# Reading an antibody interface on an HMA domain

The binder covers a surface of helices, strands and connecting loops on an HMA domain-containing protein from a Euryarchaeota archaeon. Every structure and effect described here is computed, and none comes from measurement.

Target sequence: MGIFSKTDRFEFNVTGMDCGGCESKLTSAVSSLNGVKSVEASATNGTVVVLAKGQTAHAIVESILGAGFNVVM

Starting antibody Fv: VH: QVQLQQPGAELVKPGTSMKLSCKASGYTFTKYQMHWVKQRPGQGLEWIGMIVIYYDYTKYNENFKSKATLTVDKSSSTAYMQFSSLTSEDSAVYYCVRISPDDYPKSPDGYYWGQGTTLTVSS VL: DIVLTQSPASLAVSLGQRATISCRASESLSDFGRSYLHWYQQKPGQPPKLLIFRVSNLVSGIPVRFSGSGSRTDFTLTINPVEADDVATYYCHQANGRSYTFGSGTKLEIK

Backbone model:
């Protein structure tokens, strides 16, 4: 029997990522949250995919907003 | 067409609680953020807080955290702001503001303002 | 939180002359070459009306006599020439995802 926490996948529609460093800025902000395993930000698709253990959509939304980007869905 | 319906006026007594409504129509309610702004008579505009409706995520101006609670009813497309224990300093016009931060970052139409509710707190 | 300080608090200008309104932010509003600083007009009994978004972009339908400029911490709204319909209070506004702030306001009057 495994004792590992489940890794959750979150996907967000995010706007404002239309600059040369925007994906990196967003990625850095979200990656600093505890339990985040990966962050894939696509300015082209307007999406952010997060794999994390022990995180909530609220915390990730707060981190994205705090980095200066907007979450719509 | 987009509409945000707010009551024009509310008269309440100090020390009570009250919930202001903002009924949205003409768009997909859950795809936008709803913000609230206070304006005391003859004074400037203060941001109270916001909700990302899809996630029920709220964020408040620190000065309003103990005063206001923001909620939504998704089934009726209605946003609410509830006050705790009203005082005369809460007498103001309160606007709900729909913000679509950047479906179109170059578009001028990201914000849509309600007409405001004039709240009078009087003994 | 970012504080937006407007000057002057009130301004009286003759019809046909230039009005200049300043907005200073307590920290830089530059974010990868863009600033989310907006200008609003408000007349009594009405909600604010957007004039200019992101520093210098004029909203469709707003007269070209309104213009905006600035960068980082210092921003300016210019009305040239001033007309009678411009009597109102003007606010700068910033949004950065973390906070949403309005300037203290500048009341424009015709002298």
């Amino acid at each position: 029997m495994g004792i590992f926490s489940k890794t959750d996948r979150f996907e967000f529609n995010v706007t404002g990522m239309d600059c040369g460093g925007c994906e990196s800025k967003l990625t850095s902000a979200v990656s600093s949250l505890n339990g985040v395993k990966s962050v894939e930000a696509s300015a082209t698709n307007g999406t952010v995919v997060v794999l994390a253990k022990g995180q909530t959509a609220h915390a990730i939304v707060e981190s994205i907003l705090g980095a200066g980007f907007n979450v719509v869905m | 067409q987009v509409q945000l319906q707010q009551p024009g006026a509310e008269l309440v007594k100090p020390g009570t609680s009250m919930k202001l409504s903002c009924k949205a129509s003409g768009y997909t309610f859950t795809k936008y953020q709803m913000h609230w702004v206070k304006q005391r008579p003859g004074q400037g505009l203060e941001w109270i807080g916001m909700i990302v409706i899809y996630y029920d995520y709220t964020k408040y101006n620190e000065n309003f955290k103990s005063k206001a609670t923001l909620t939504v009813d998704k089934s009726s497309s209605t946003a609410y702001m509830q006050f705790s224990s009203l005082t005369s300093e809460d007498s103001a016009v309160y606007y709900c503001v729909r913000i679509s931060p950047d479906d179109y970052p170059k578009s001028p139409d990201g914000y849509y303002w309600g007409q405001g509710t004039t709240l009078t707190v009087s003994s | 939180d970012i504080v937006l300080t407007q000057s002057p608090a009130s301004l009286a200008v003759s019809l046909g002359q230039r009005a200049t309104i300043s907005c200073r932010a307590s920290e830089s509003l530059s974010d990868f070459g863009r600033s989310y600083l907006h200008w609003y007009q408000q007349k009594p009994g009405q909600p604010p009306k957007l004039l200019i978004f992101r520093v210098s972009n004029l909203v469709s339908g707003i007269p070209v006599r309104f213009s905006g400029s600035g960068s980082r911490t210092d921003f300016t709204l210019t009305i040239n020439p001033v007309e009678a319909d411009d009597v109102a209070t003007y606010y700068c506004h910033q949004a950065n995802g973390r906070s949403y702030t309005f300037g203290s306001g500048t009341k424009l009057e015709i002298k």

H: and L: mark the binder's heavy and light chains, numbered sequentially, while target residues have no prefix. Each candidate is compared with the parent sequence, the best design up to that point.

## The heavy and light chain loops

What happens with H:Y54R in CDR-H2 and L:F32N in CDR-L1? Binding is predicted to weaken sharply, and no reliable pose emerges. In the parent sequence, H:Y54 rests on M73 and L:F32 lies against C19, G21 and K25. Polar replacements probably cover these surfaces poorly, though either substitution could be responsible.

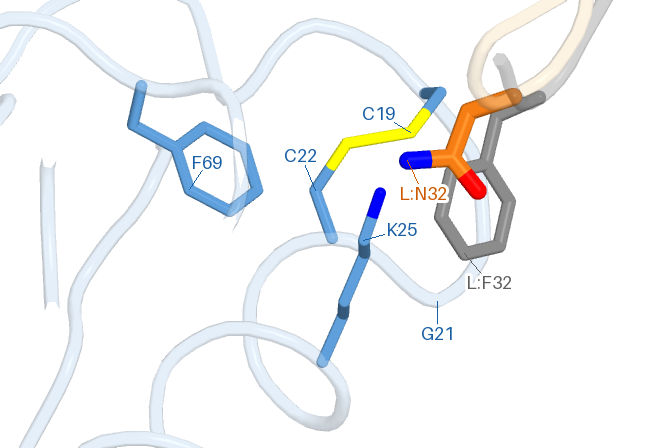
L:F32N near C19, G21 and K25, with the old side chain gray, the new one orange and target residues blue. Only one of the repeated predictions is pictured each time, with dashes for its possible hydrogen bonds; a bond that most other predictions lack is treated as absent in the text.

How do L:R34I in CDR-L1 and L:R98T in CDR-L3 fare? They bring a large predicted loss, with no trustworthy pose. L:R34 forms a salt bridge with D18, which isoleucine cannot make, and L:R98 lies against G66, which the shorter threonine may not reach. Their separate costs are unknown.

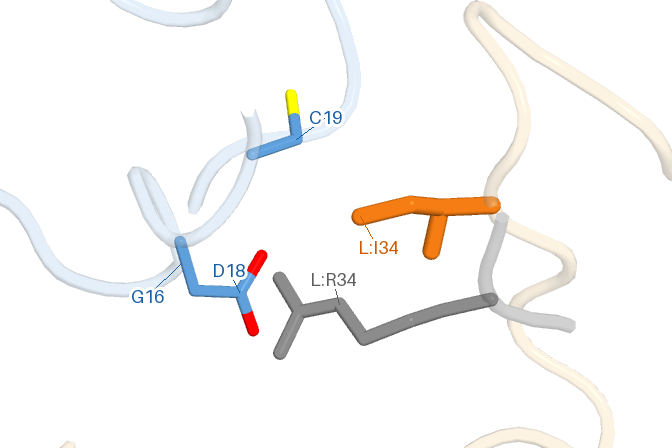
L:R34I beside G16, D18 and C19.

What comes of H:Y55F and H:Y57H, both in CDR-H2? Predicted binding is about the same, so the parent sequence stays. H:F55 keeps the packing on F12, A57, V61, V71 and M73 but drops the hydrogen bonds to H58 and M73. H:H57 gives up L65 while hydrogen-bonding to H58 and E62, and H:K59 gains a salt bridge to E62. These changes may offset each other.

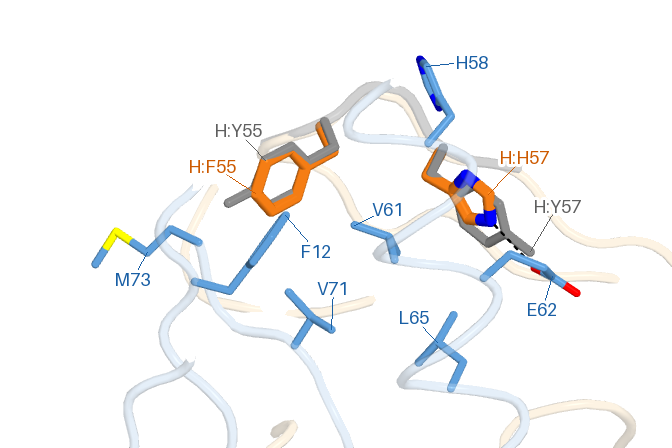
H:Y55F and H:Y57H among F12, H58, V61, E62, L65, V71 and M73.

## The CDR3 loops and CDR-H2

What is the effect of H:S100N in CDR-H3 with L:N96S in CDR-L3? The modelled interaction gets stronger, and both substitutions are carried forward. Neither new residue holds a steady contact, and L:N96 only grazed L65 and G68. Nearby, L:R98 gains a backbone hydrogen bond with L65 and L:Y100 bonds to N70, although L:F32 leaves C19. The benefit may be indirect, through loop shape.

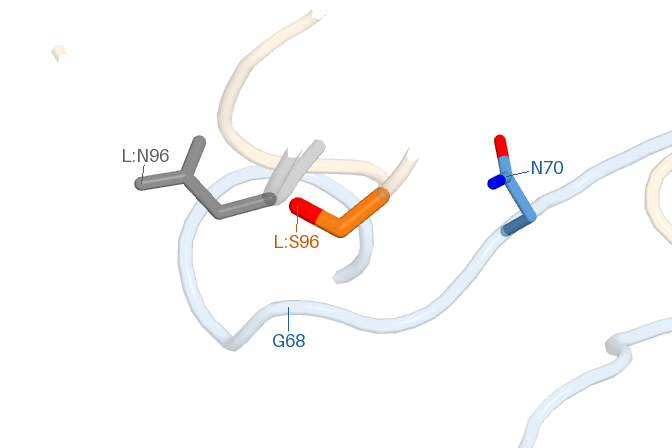
L:N96S near G68 and N70.

Where does pairing H:Y57N with L:G97S in CDR-L3 lead? It is predicted to diminish binding. H:N57 trades an aromatic ring for hydrogen bonds to H58 and E62, while L:S97 presses on F69, which glycine only brushed. The pose shifts, bringing L:D31 near the like-charged D18 and breaking the bonds from H:Y55 to M73 and L:R98 to L65.

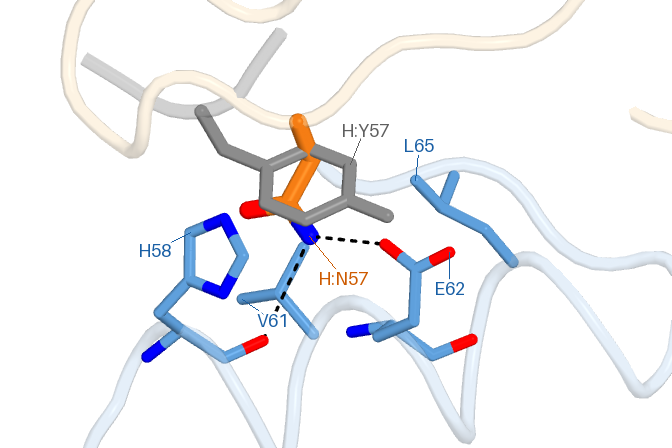
H:Y57N facing H58, V61, E62 and L65.

How does H:D56F, in CDR-H2, compare? The predicted loss is large. Old and new side chains alike scarcely reach H58, so local contacts do not explain it. L:F32 regains C19, but the hydrogen bonds from L:R98 to L65 and L:Y100 to N70 disappear. Perhaps aspartate helps shape the loop.

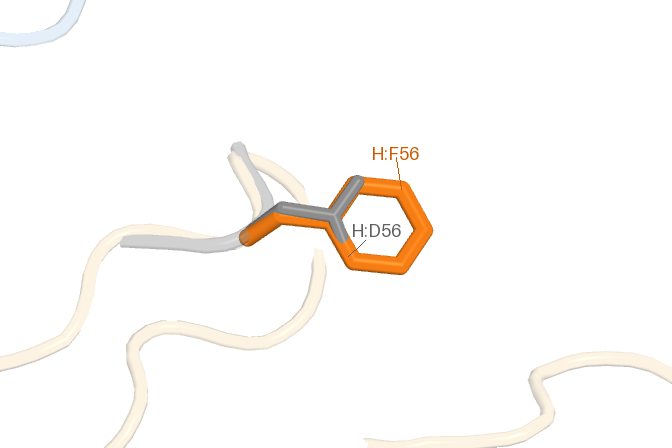
H:D56F, with no target residue close enough to draw.

## The aromatic contacts and their surroundings

What do H:Y54T and L:R34K do together? The modelled interaction gets much weaker and the pose becomes uncertain. Threonine offers M73 less surface than tyrosine. In this parent sequence, L:R34 hydrogen-bonds to the backbone of G16 and G68 and lies against D18 and F69. Lysine keeps the charge but lacks arginine's flat, multi-donor tip, so either change could matter.

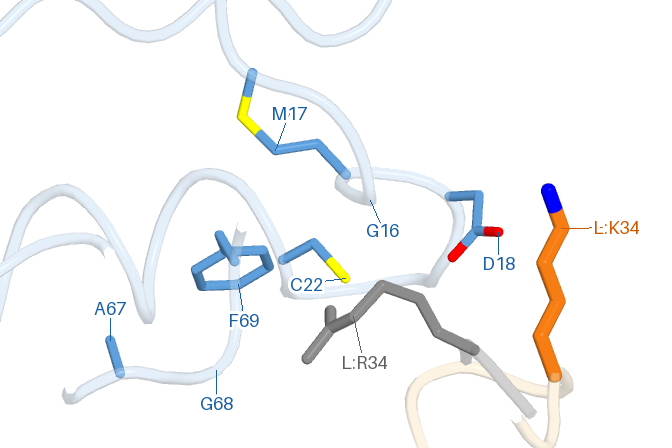
L:R34K laid onto the earlier design's pose, near G16, D18, G68 and F69.

What about H:Y55I alone? It is predicted to weaken binding greatly. Tyrosine spans F12, A57, V61, V71 and M73, whereas isoleucine reaches only V61 and loses the hydrogen bonds too. H:Y57 gains a bond to E62, but L:R98 loses its bond to L65. This hollow between helix and strands seems to need a ring's reach as well as hydrophobicity.

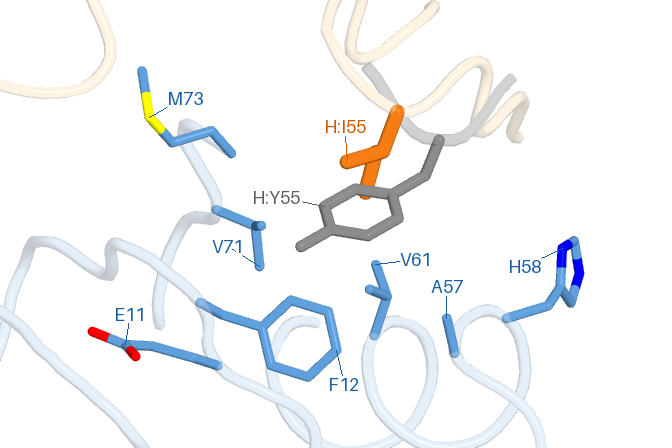
H:Y55I near F12, A57, V61, V71 and M73.

How does the light chain respond to L:F32W with L:Y100L in CDR-L3? The result is a large predicted loss. Tryptophan extends the contact from K25 to C19 and G21, while leucine has no hydroxyl for N70 and loses steady contact. The missing hydrogen bond is a plausible cause, but the bulkier ring cannot be excluded.

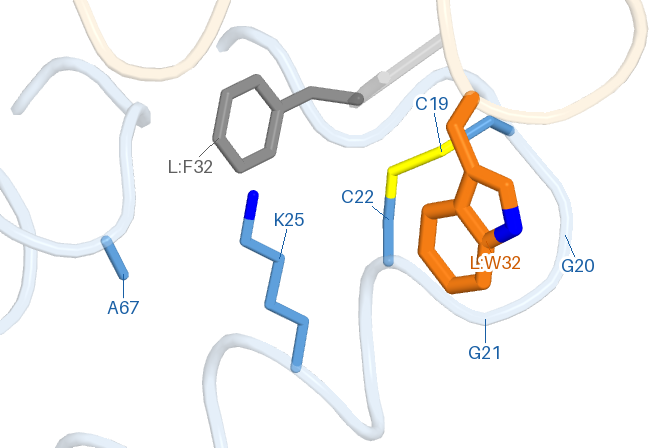
L:F32W beside C19, G21 and K25.

## CDR-H3 and CDR-H2

What follows from H:D103N in CDR-H3? Predicted binding is essentially unchanged, and the substitution is not kept. Neither residue steadily contacts the target, which suggests that this charge contributes little.

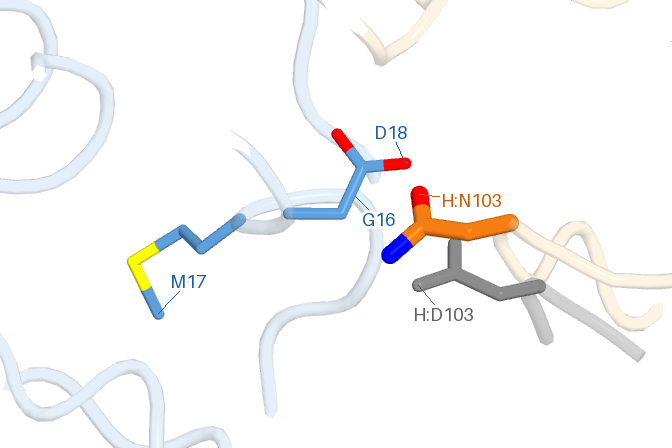
H:D103N near G16, M17 and D18.

And H:Y55F combined with H:D102E in CDR-H3? This candidate is predicted to boost binding and becomes the parent sequence. H:F55 retains the ring's packing and the backbone hydrogen bond to H58, giving up the bond to M73. The longer H:E102 settles against T15, which aspartate only skimmed, while L:R34 leaves D18. The hydroxyl appears dispensable, but neither substitution can take sole credit.

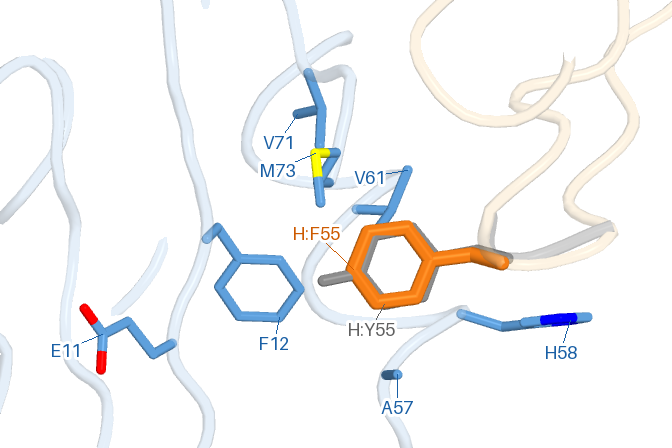
H:Y55F among F12, A57, H58, V61, V71 and M73.

What does H:Y54E do by itself? Modelled binding weakens markedly. Glutamate still touches M73, and L:R34 returns to D18, but H:V52 loses V72. An aromatic face probably suits methionine better than a charged group does, a reading consistent with the arginine and threonine candidates.

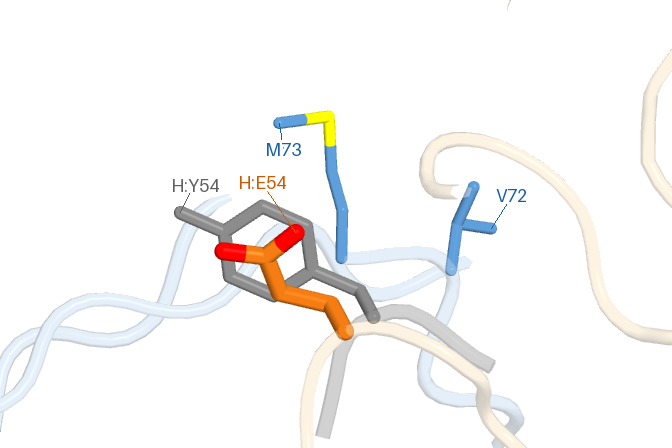
H:Y54E beside V72 and M73.

How do H:Y57D and L:Y100L work out? They are predicted to diminish binding severely, leaving no dependable pose. Aspartate removes the ring covering H58, V61, E62 and L65 and could be repelled by E62. Leucine again cannot hydrogen-bond to N70, so both changes are suspect.

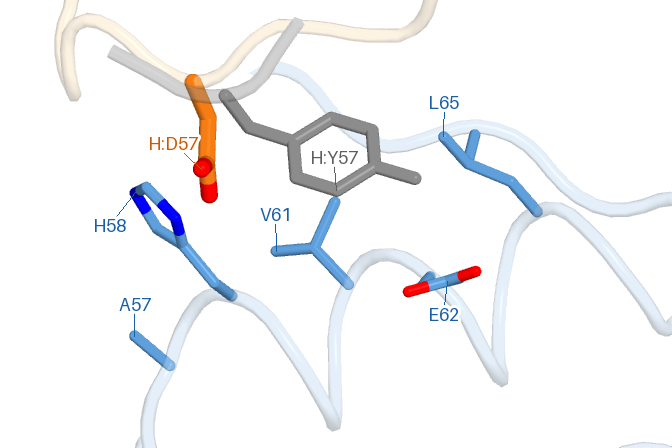
H:Y57D laid onto the earlier design's pose, near H58, V61, E62 and L65.

What if H:Y57H accompanies L:G97S? The modelled interaction gets far weaker. Histidine again bonds to H58 and E62 and leaves L65, H:K59 pairs with E62, and serine presses on A67. Meanwhile H:Q33 loses its bond to V71, H:F55 its bond to H58, and H:V52 its contact with V72. Histidine was tolerated earlier, which casts suspicion on the serine, although the backgrounds differ.

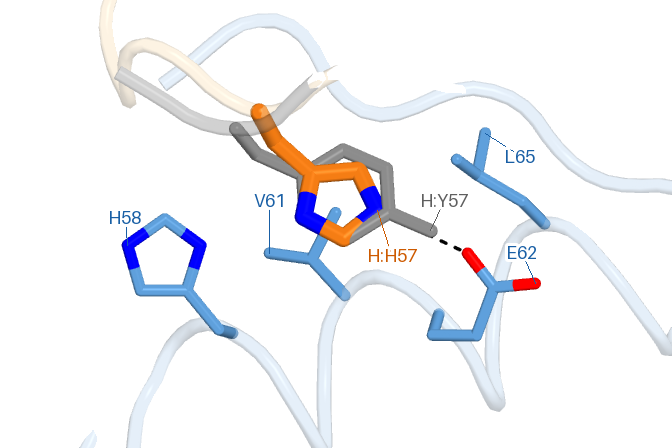
H:Y57H facing H58, V61, E62 and L65.

## The light chain loops

What results from L:D31G in CDR-L1? There is a predicted gain, and the substitution joins the parent sequence. The salt bridge to K25 goes, and glycine makes no steady contact. However, L:F32 gains a backbone hydrogen bond to K25, and L:R98 settles against G68. An exposed salt bridge may be worth less than the freedom glycine gives the loop.

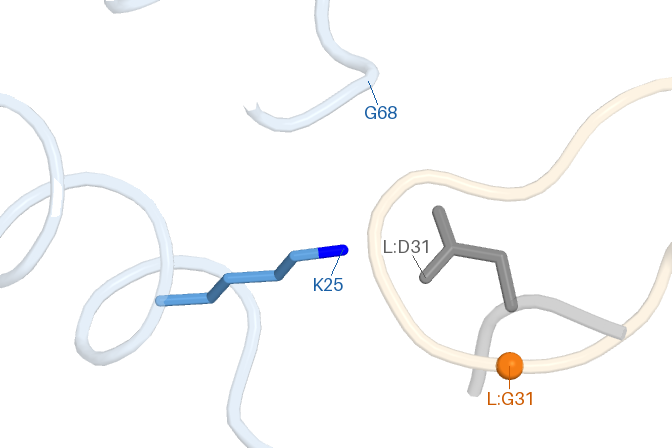
L:D31G near K25 and G68.

How does L:G97W, in CDR-L3, fare? It is predicted to weaken binding substantially. Tryptophan packs against L65 and G68, which glycine only brushed, and H:P101 gains a backbone bond to T15. Yet H:Q33 loses V71, H:V52 loses V72 and L:F32 loses G21. As with serine, an added side chain may push the partners out of register.

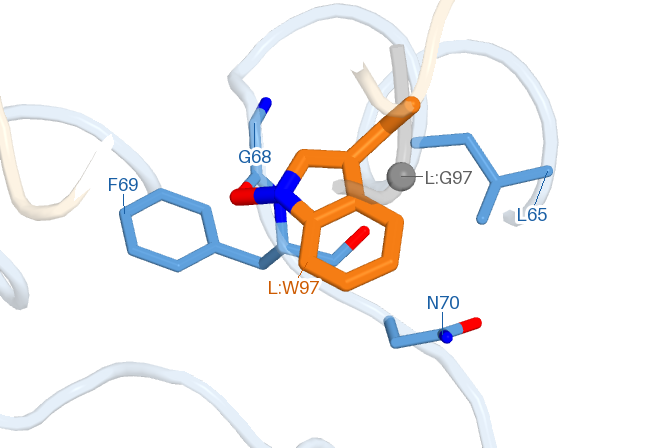
L:G97W near L65, G68, F69 and N70.

## What the target asks of a binder

The best design carries H:Y55F, H:S100N, H:D102E, L:D31G and L:N96S. It shows a large predicted gain over the start, with a confidently modelled interface.

Its sequence: VH: QVQLQQPGAELVKPGTSMKLSCKASGYTFTKYQMHWVKQRPGQGLEWIGMIVIYFDYTKYNENFKSKATLTVDKSSSTAYMQFSSLTSEDSAVYYCVRINPEDYPKSPDGYYWGQGTTLTVSS VL: DIVLTQSPASLAVSLGQRATISCRASESLSGFGRSYLHWYQQKPGQPPKLLIFRVSNLVSGIPVRFSGSGSRTDFTLTINPVEADDVATYYCHQASGRSYTFGSGTKLEIK

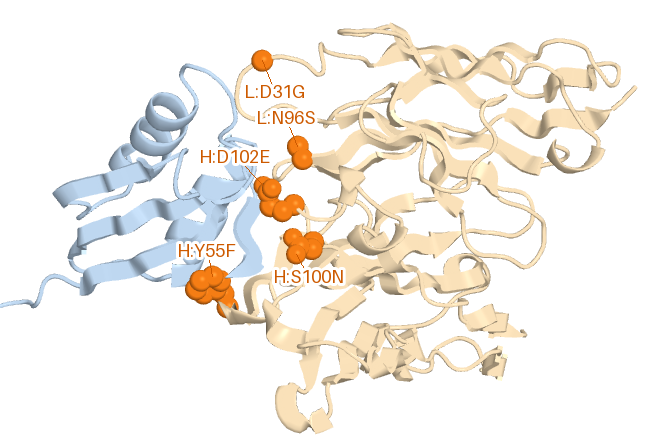
The whole final complex, with the target pale blue, the binder pale orange and side chains that differ from the start as orange spheres.

The predictions favor an aromatic CDR-H2: H:Y54 on M73, phenylalanine or tyrosine at H:55 in the hollow lined by F12, A57, V61, V71 and M73, and H:Y57 along the helix from H58 to L65. H:V52 on V72 and H:E102 on T15 extend this packing.

Around that core, they favor hydrogen bonds from H:Q33 to N70 and V71, L:Y100 to N70, L:Y36 to D18, and the backbone of L:R98 to L65, with L:F32 covering C19, G21 and K25. Support for keeping L:F32, L:R34, H:Y57, L:R98 and L:Y100 comes only from paired substitutions, and L:Y36 and H:Q33 were never varied.

The models prefer glycine at L:31 and L:97 and aspartate at H:56. They disfavor charge at H:54, isoleucine at H:55 and bulk at H:56 or L:97, and they suggest that a new contact is worth little if it unseats the rest of the interface.